# Side-chain swaps in a minibinder against holo-[acyl-carrier protein] synthase

The target is holo-[acyl-carrier protein] synthase from Streptosporangiaceae.

Target sequence: MKLPAVLLGVDIVAADRLATAARRGGETFDRVMGGGGPTFSVKESFIKAVGGRPPGFSWHDFQETGERPAGWAGRLLDEAAAELIASTGLDLPGRAVFTVSGASEKAALVRLPPHAGRVTGAARWGHGSGLFVSLAIVYVRRKGTQ

Starting minibinder: NNAADPIYVVDVNGDLDAGSVVVIRRDGRILVTLIEATEDRVRSYRGEAPADLDLDRLYDAEVRIKPDGRPVVILITDDEVVVVEED

Nothing here is measured in a laboratory: the structures and the effect of every swap are computed predictions.

## The binder's sheet against the target's strand and helix

The first mutant changes alanine 18 to serine in the binder's second strand, where the alanine rests against the target's Leu7. The swap is predicted to leave binding about the same, so the starting sequence remains the working design. Ser18 only grazes the target's Pro4, Val6, Leu7 and Leu8, which suggests that a hydroxyl has little to gain among these nonpolar side chains.

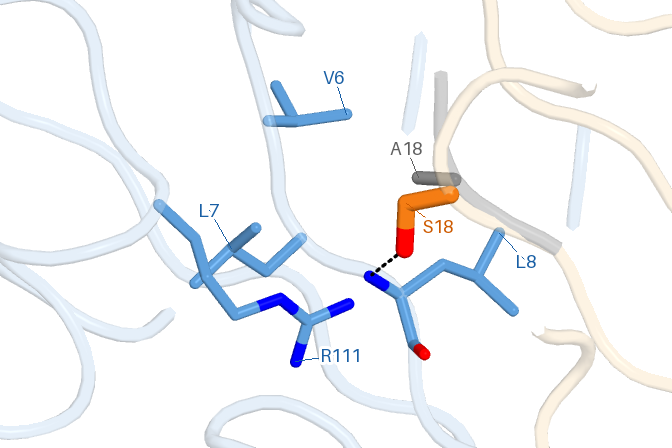
Alanine 18 to serine, with the old side chain in gray, the new one in orange and the target's Val6, Leu7, Leu8 and Arg111 in blue. The close-ups each come from a single predicted structure, whose polar contacts are dashed; the text counts only contacts that most of the models share.

In the fourth strand, valine 42 to leucine lengthens a residue that sits against Leu76, Glu79 and Ala80 of a target helix and hydrogen bonds to Glu79 through its backbone. This is predicted to weaken binding, and the valine stays. Leu42 still meets Glu79 and Ala80 but loses Leu76 and the hydrogen bond, perhaps because the shorter, β-branched valine lets the strand lie closer to the helix.

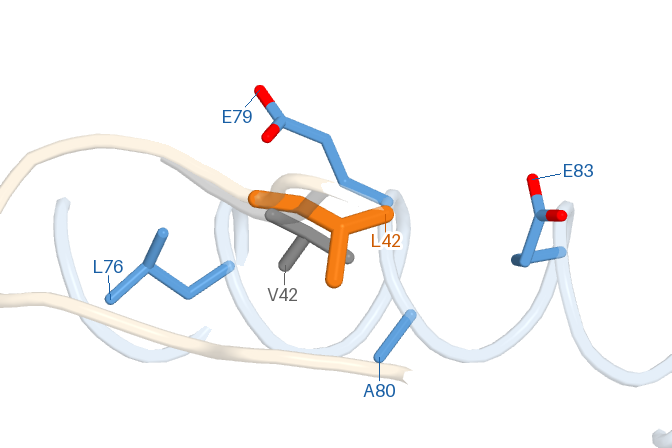
Valine 42 to leucine, beside the target's Leu76, Glu79, Ala80 and Glu83.

Further along that strand, arginine 46 to lysine replaces a salt-bridge partner of the target's Glu83. Predicted binding hardly changes, and the swap is not kept. Lysine forms the same bridge, so either positive side chain appears to serve, although the binder's Thr33 loses its packing against the target's Ser87.

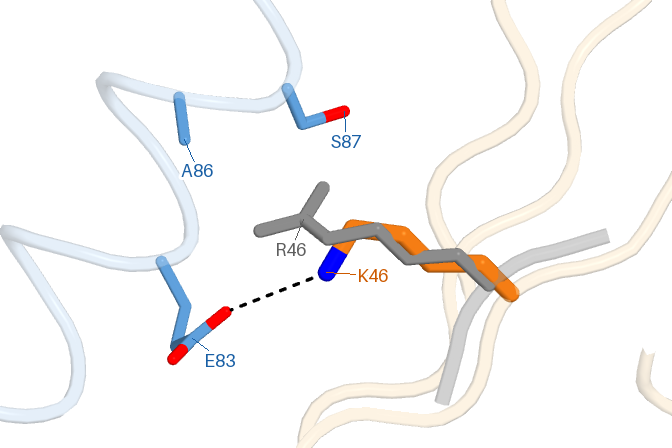
Arginine 46 to lysine, with the target's Glu83, Ala86 and Ser87.

Valine 42 to tyrosine puts an aromatic ring where the valine meets the target's Leu76, Glu79 and Ala80. The mutant is predicted to weaken binding severely and is discarded. It cannot be placed reliably on the target, so its contacts are unknown, but together with the leucine result it suggests a site with little room beyond a valine.

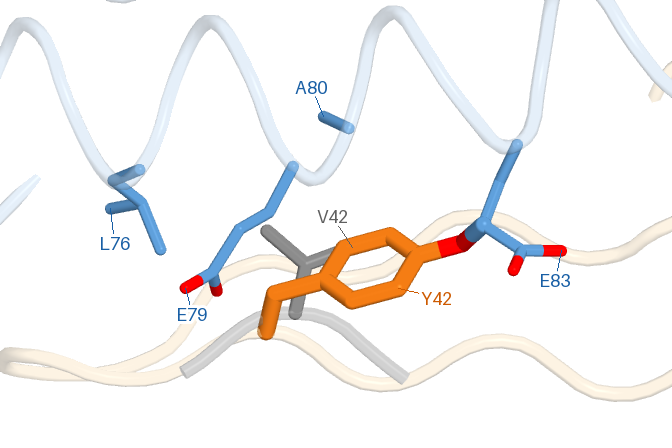
Valine 42 to tyrosine, with the target's Leu76, Glu79, Ala80 and Glu83.

Serine 44 to lysine alters a fourth-strand residue that both touches the target's Glu83 and hydrogen bonds to it. The prediction is for weaker binding, so serine is retained. Lys44 trades the hydrogen bond for a salt bridge with Glu83, while the binder's Ile35 loses the target's Leu8. Complementary charge apparently does not make up for putting a long, flexible side chain in place of a compact one.

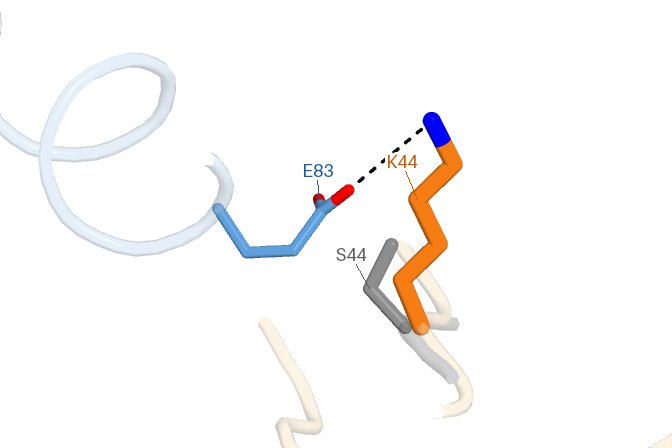
Serine 44 to lysine, next to the target's Glu83.

Back in the second strand, serine 20 to isoleucine makes a neighbor of the target's Val10 hydrophobic. Binding is predicted to stay much as it is, and the working design is unchanged. Ile20 reaches the target's Leu8 as well as Val10, and the binder's Ala37 also gains Leu8. However, the binder's Ile24 and Ile35 lose the target's Thr88 and Leu8, respectively, so gains and losses may cancel.

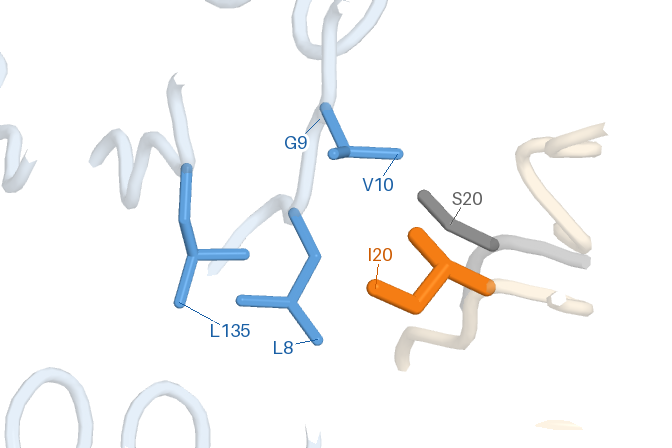
Serine 20 to isoleucine, with the target's Leu8, Gly9, Val10 and Leu135.

Serine 44 to histidine substitutes an imidazole ring for the hydroxyl that bonds to the target's Glu83. This swap is predicted to weaken binding and is dropped. His44 keeps both the hydrogen bond and the packing, but the binder's Thr33 no longer packs against the target's Ser87, nor its Ile35 against Leu8. As both larger replacements fare worse, bulk here probably disturbs the seating of the neighboring strand.

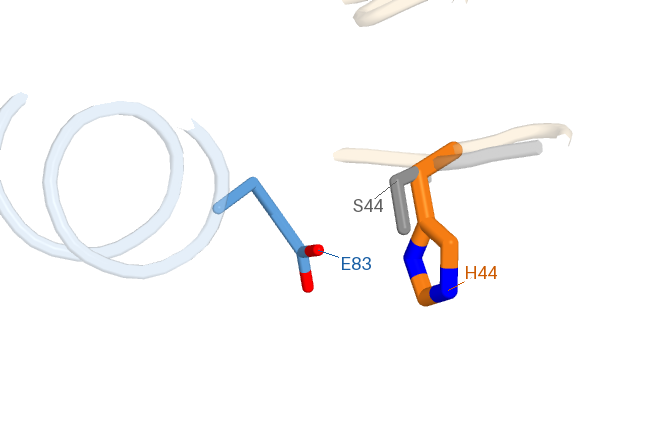
Serine 44 to histidine, next to the target's Glu83.

## The loop leading into the fourth strand

Arginine 41 to glycine removes a binder side chain that only skims the target's Leu76 and Glu79. The swap is predicted to strengthen binding, and Gly41 enters the working design. Glycine itself makes little contact, but the binder shifts: its Asp17 forms a salt bridge with the target's Arg111, and its Ala37 and Glu39 meet the target's Leu76 and Lys2, at the cost of the Ile35 contact with Leu8. The benefit seems to come from this repositioning.

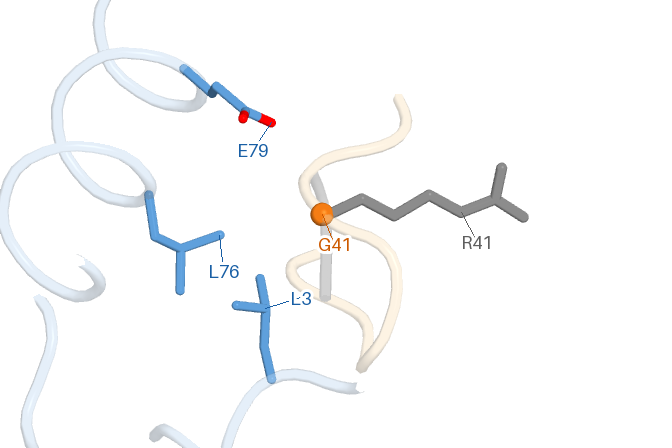
Arginine 41 to glycine, with the target's Leu3, Leu76 and Glu79.

In the adjoining loop, aspartate 40 to proline changes a residue in glancing contact with the target's Lys2 and Leu3. Binding is predicted to weaken, and the aspartate stays. Pro40 has no lasting target contact, and the binder moves again, losing the salt bridges from its Glu39 and Asp17 to the target's Lys2 and Arg111. Proline's restricted backbone may bend the loop away from a useful shape.

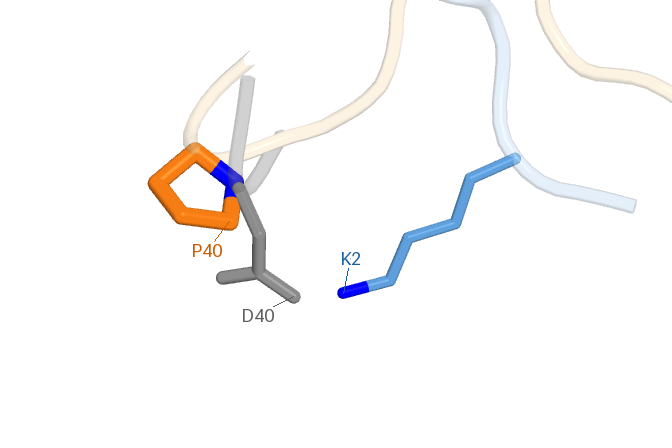
Aspartate 40 to proline, with the target's Lys2.

## The first strand and other positions across the sheet

Aspartate 5 to isoleucine falls in the binder's first strand, where the aspartate has no consistent partner on the target. With no appreciable change in predicted binding, the swap is set aside. Ile5 brushes the target's Ile12 and the binder's Ile7 gains packing there, but the binder's Asp17 and Ala37 lose the target's Arg111 and Leu76, possibly an even trade.

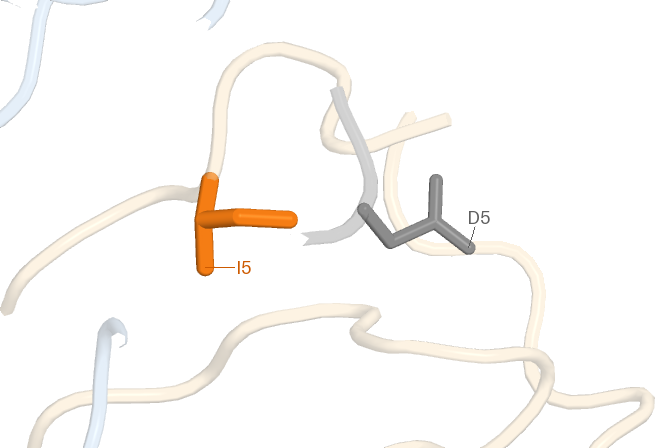
Aspartate 5 to isoleucine, with the old binder laid onto the new pose and no target residue near enough to draw.

Isoleucine 74 to valine trims a sixth-strand residue that makes no regular contact with the target. The effect on predicted binding is neutral, and Ile74 remains. Valine likewise stays off the interface. A few contacts lapse elsewhere, including the salt bridges from the binder's Asp17 and Arg46, which hints that neither is decisive.

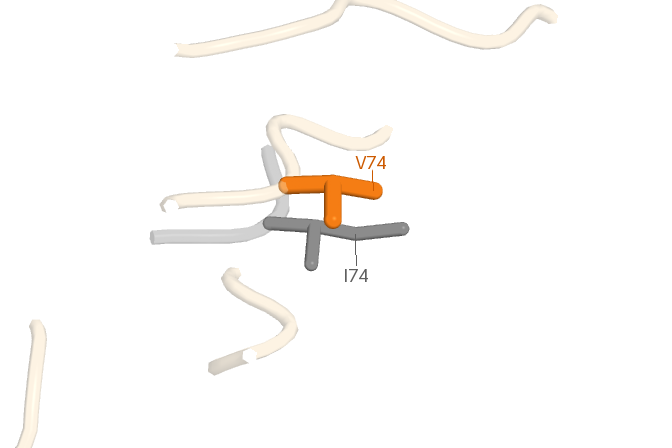
Isoleucine 74 to valine, with no target residue close enough to show.

Serine 20 to tryptophan brings the largest side chain to the position facing the target's Val10. It is predicted to weaken binding and is not adopted. Trp20 spreads over the target's Leu8, Gly9, Val10 and Lys48 and hydrogen bonds to the Leu8 backbone, while the binder's Asp17 loses its salt bridge. These mostly richer contacts do not explain the result, though the ring may be harder to accommodate than the tolerated isoleucine.

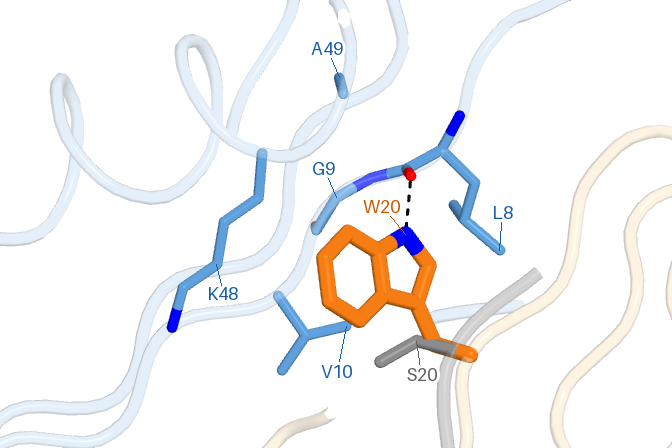
Serine 20 to tryptophan, among the target's Leu8, Gly9, Val10, Lys48 and Ala49.

The next mutant combines tyrosine 8 to valine in the first strand with glutamate 36 to valine and alanine 37 to valine in the third. Of the old residues, only Ala37 has a steady partner, the target's Leu76. Together the swaps are predicted to strengthen binding, and all three are carried forward. Val37 nestles against the target's Val6, Leu8 and Leu76, Val8 meets the target's Lys48, and Val36 remains off the interface. The binder also shifts, bringing its Asp5 near the target's Lys48 and Asp11. Fuller hydrophobic packing and valine's preference for strands are plausible reasons, but no single swap can be credited.

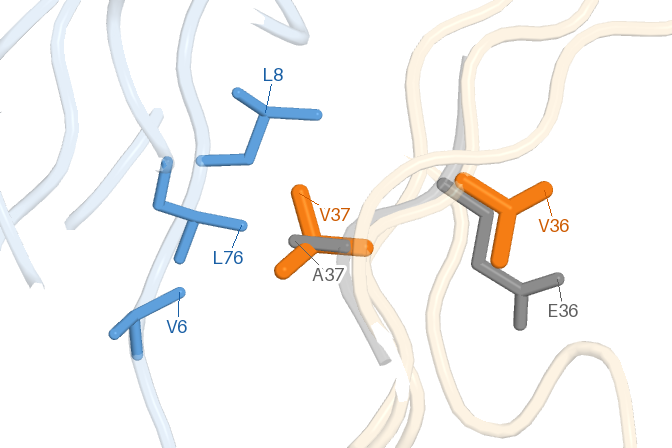
Alanine 37 to valine and glutamate 36 to valine, with the target's Val6, Leu8 and Leu76.

Aspartate 5 to isoleucine now returns on this working design, where the aspartate forms a salt bridge with the target's Lys48 and lies close to its like-charged Asp11. This time the swap is predicted to strengthen binding, and it is kept. Ile5 has no persistent target contact, but the binder's Ala4 settles against the target's Val10 and hydrogen bonds through its backbone to Lys48, while the binder's Pro6 moves from Val10 and Asp11 to Lys48. Relief of charge repulsion probably lets the strand resettle, which would explain why the same swap is neutral when Asp5 has no such neighbor.

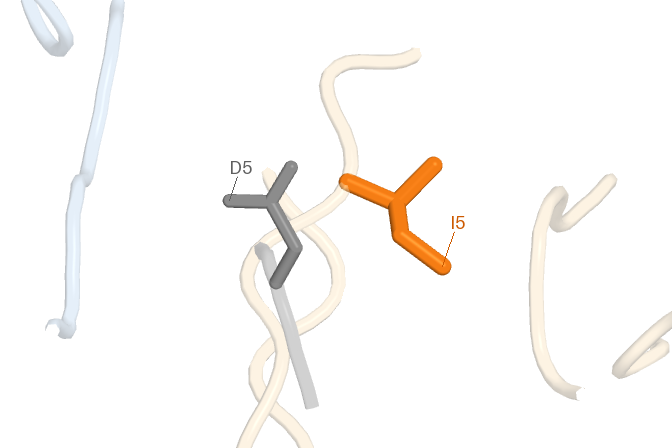
Aspartate 5 to isoleucine, with the preceding binder overlaid on the new pose and no target residue within drawing distance.

Glycine 41 to lysine restores a long, positive side chain where the binder only skirts the target's Leu76 and Glu79. Predicted binding is essentially unaltered, so glycine stays. Lys41 makes the same faint contacts, and the binder's Val42 gains the target's Leu76 as its Thr33 loses packing against Ser87. The earlier gain from removing arginine is therefore unlikely to reflect a general intolerance of length or positive charge here.

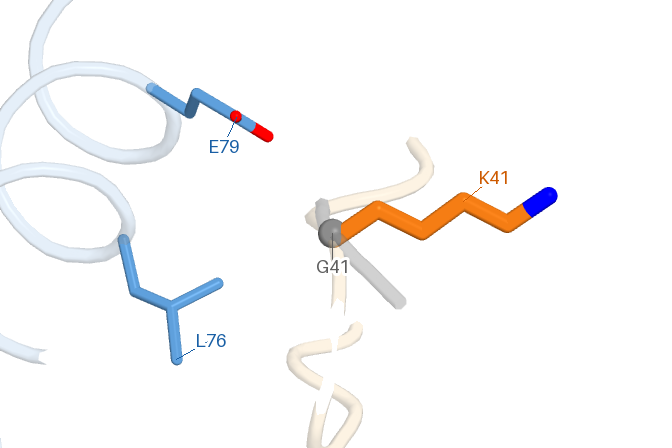
Glycine 41 to lysine, beside the target's Leu76 and Glu79.

## The binder's amino terminus and second strand

Asparagine 2 to isoleucine, alanine 3 to arginine and alanine 4 to tryptophan are made together. Beforehand, Asn2 lies against the target's Ile12, Ala3 just reaches it, and Ala4 contacts the target's Val10 and Lys48. The combination is predicted to weaken binding greatly, and none of it is kept. Ile2 touches the target's Ile12 and Thr88, Arg3 finds no stable partner, and Trp4 reaches the target's Val10, Ile12, Leu84, Thr88 and Val133 but lacks the backbone bond to Lys48. The binder's Pro6 and Ser20 lose their packing too. Tryptophan may displace its neighbors, although its effect cannot be separated from those of the other swaps.

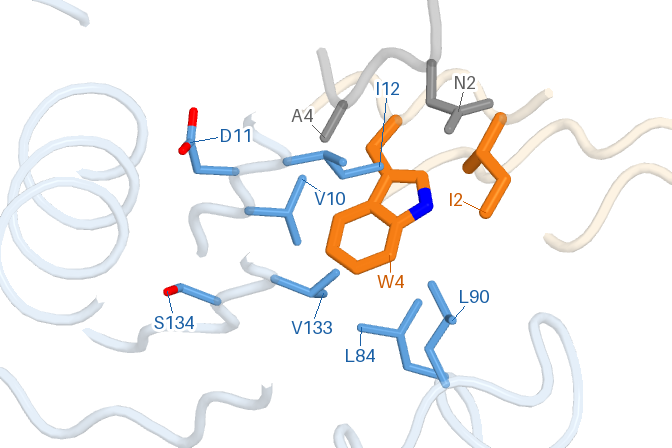
Alanine 4 to tryptophan and asparagine 2 to isoleucine, with target residues including Val10, Ile12, Leu84 and Val133.

In the second strand, one mutant joins alanine 18 to glutamate, serine 20 to aspartate and arginine 26 to glutamate. Ala18 and Ser20 touch the target's Leu7 and Val10, while Arg26 rests on the target's Thr88 and hydrogen bonds to the backbone of Ala86 and Ser87. Much weaker binding is predicted, and the working design stands. Glu18 keeps Leu7 and adds a salt bridge to the target's Arg111, Asp20 lies against the target's Leu8, Gly9 and Val10, and Glu26 scarcely reaches Thr88. Glutamate cannot donate arginine's hydrogen bonds, and Asp20 puts a charge on a nonpolar surface; either could contribute, but neither is tested alone.

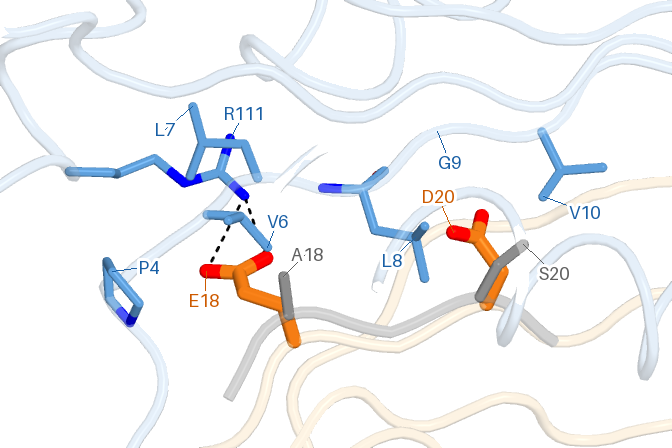
Alanine 18 to glutamate and serine 20 to aspartate, with the target's Pro4, Val6 through Val10, and Arg111.

Alanine 4 to asparagine changes just the binder residue that sits against the target's Val10 and bonds through its backbone to Lys48. The swap is predicted to weaken binding, so alanine is retained. Asn4 touches Val10 and Asp11 and still makes a hydrogen bond to Lys48, but the original backbone bond is gone, as is the packing of the binder's Pro6 against that lysine. A larger, polar residue seems to spoil the close fit.

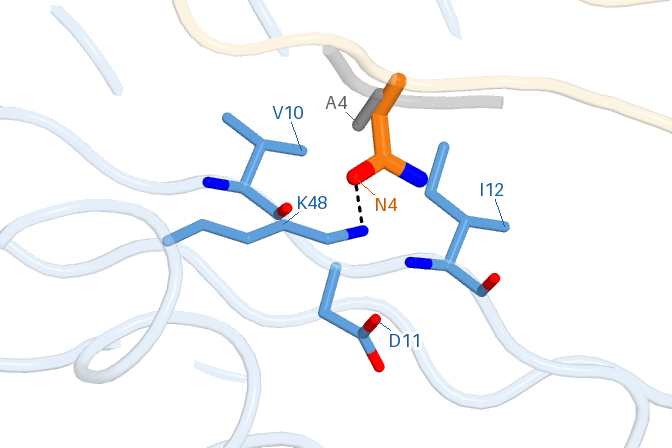
Alanine 4 to asparagine, among the target's Val10, Asp11, Ile12 and Lys48.

Alanine 4 to aspartate places a negative charge at the same contact with the target's Val10 and Lys48. This mutant is predicted to weaken binding sharply and is rejected. Asp4 holds no steady contact, and the binder shifts, its Pro6 leaving Lys48 and its Asp15 leaving the target's Lys2. Since the similarly sized asparagine costs less, repulsion from the target's Asp11 or the cost of burying a charge probably adds to the penalty of size.

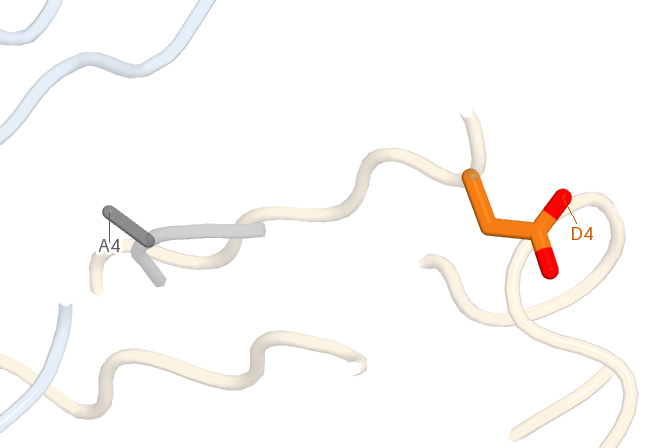
Alanine 4 to aspartate, with the old binder superimposed on the new pose and no target residue close enough to draw.

## What the target wants from a binder

The best design carries Ile5, Val8, Val36, Val37 and Gly41, and is predicted to bind far more strongly than the starting minibinder, with a confidently modelled interface.

Final sequence: NNAAIPIVVVDVNGDLDAGSVVVIRRDGRILVTLIVVTEDGVRSYRGEAPADLDLDRLYDAEVRIKPDGRPVVILITDDEVVVVEED

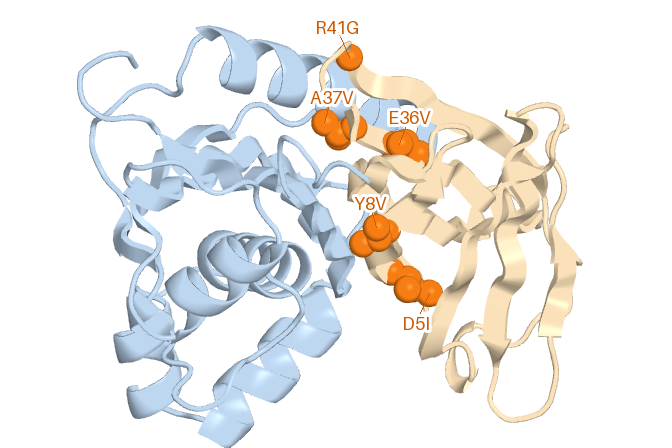
The whole final complex, with the target in pale blue, the binder in pale orange and the side chains that differ from the start as orange spheres.

The predictions favor a sheet that lays small and medium nonpolar side chains across the target's strand and helix. The binder's Ala18 meets Leu7, its Val22 and Ile35 cover Leu84, its Ile24 reaches Ile12 and Thr88, and its Val37 spans Val6, Leu8 and Leu76. The binder's Asp15, Leu16 and Glu39 hold the target's amino terminus around Lys2.

Along the target helix, the favored binder residues are a compact valine at 42 against Glu79 and Ala80, a small hydrogen-bonding serine at 44 against Glu83, and either arginine or lysine at 46 to pair with that glutamate. The binder's Thr33 and Arg26 add hydrogen bonds around the target's Ser87, though their individual worth is untested. Near the target's Val10, Asp11 and Lys48, the predictions prefer alanine at binder position 4 and, once the strand lies there, an uncharged isoleucine over aspartate at 5. Position 20 accepts serine or isoleucine, and position 41 glycine or lysine.

The predictions disfavor larger side chains at binder positions 4, 42 and 44, tryptophan at 20, proline at 40, negative charge near the target's Asp11, and acidic residues introduced together at 18, 20 and 26. Extra contacts from one residue do not reliably improve predicted binding; the favored side chains appear to be those that let the whole sheet sit closely on the target.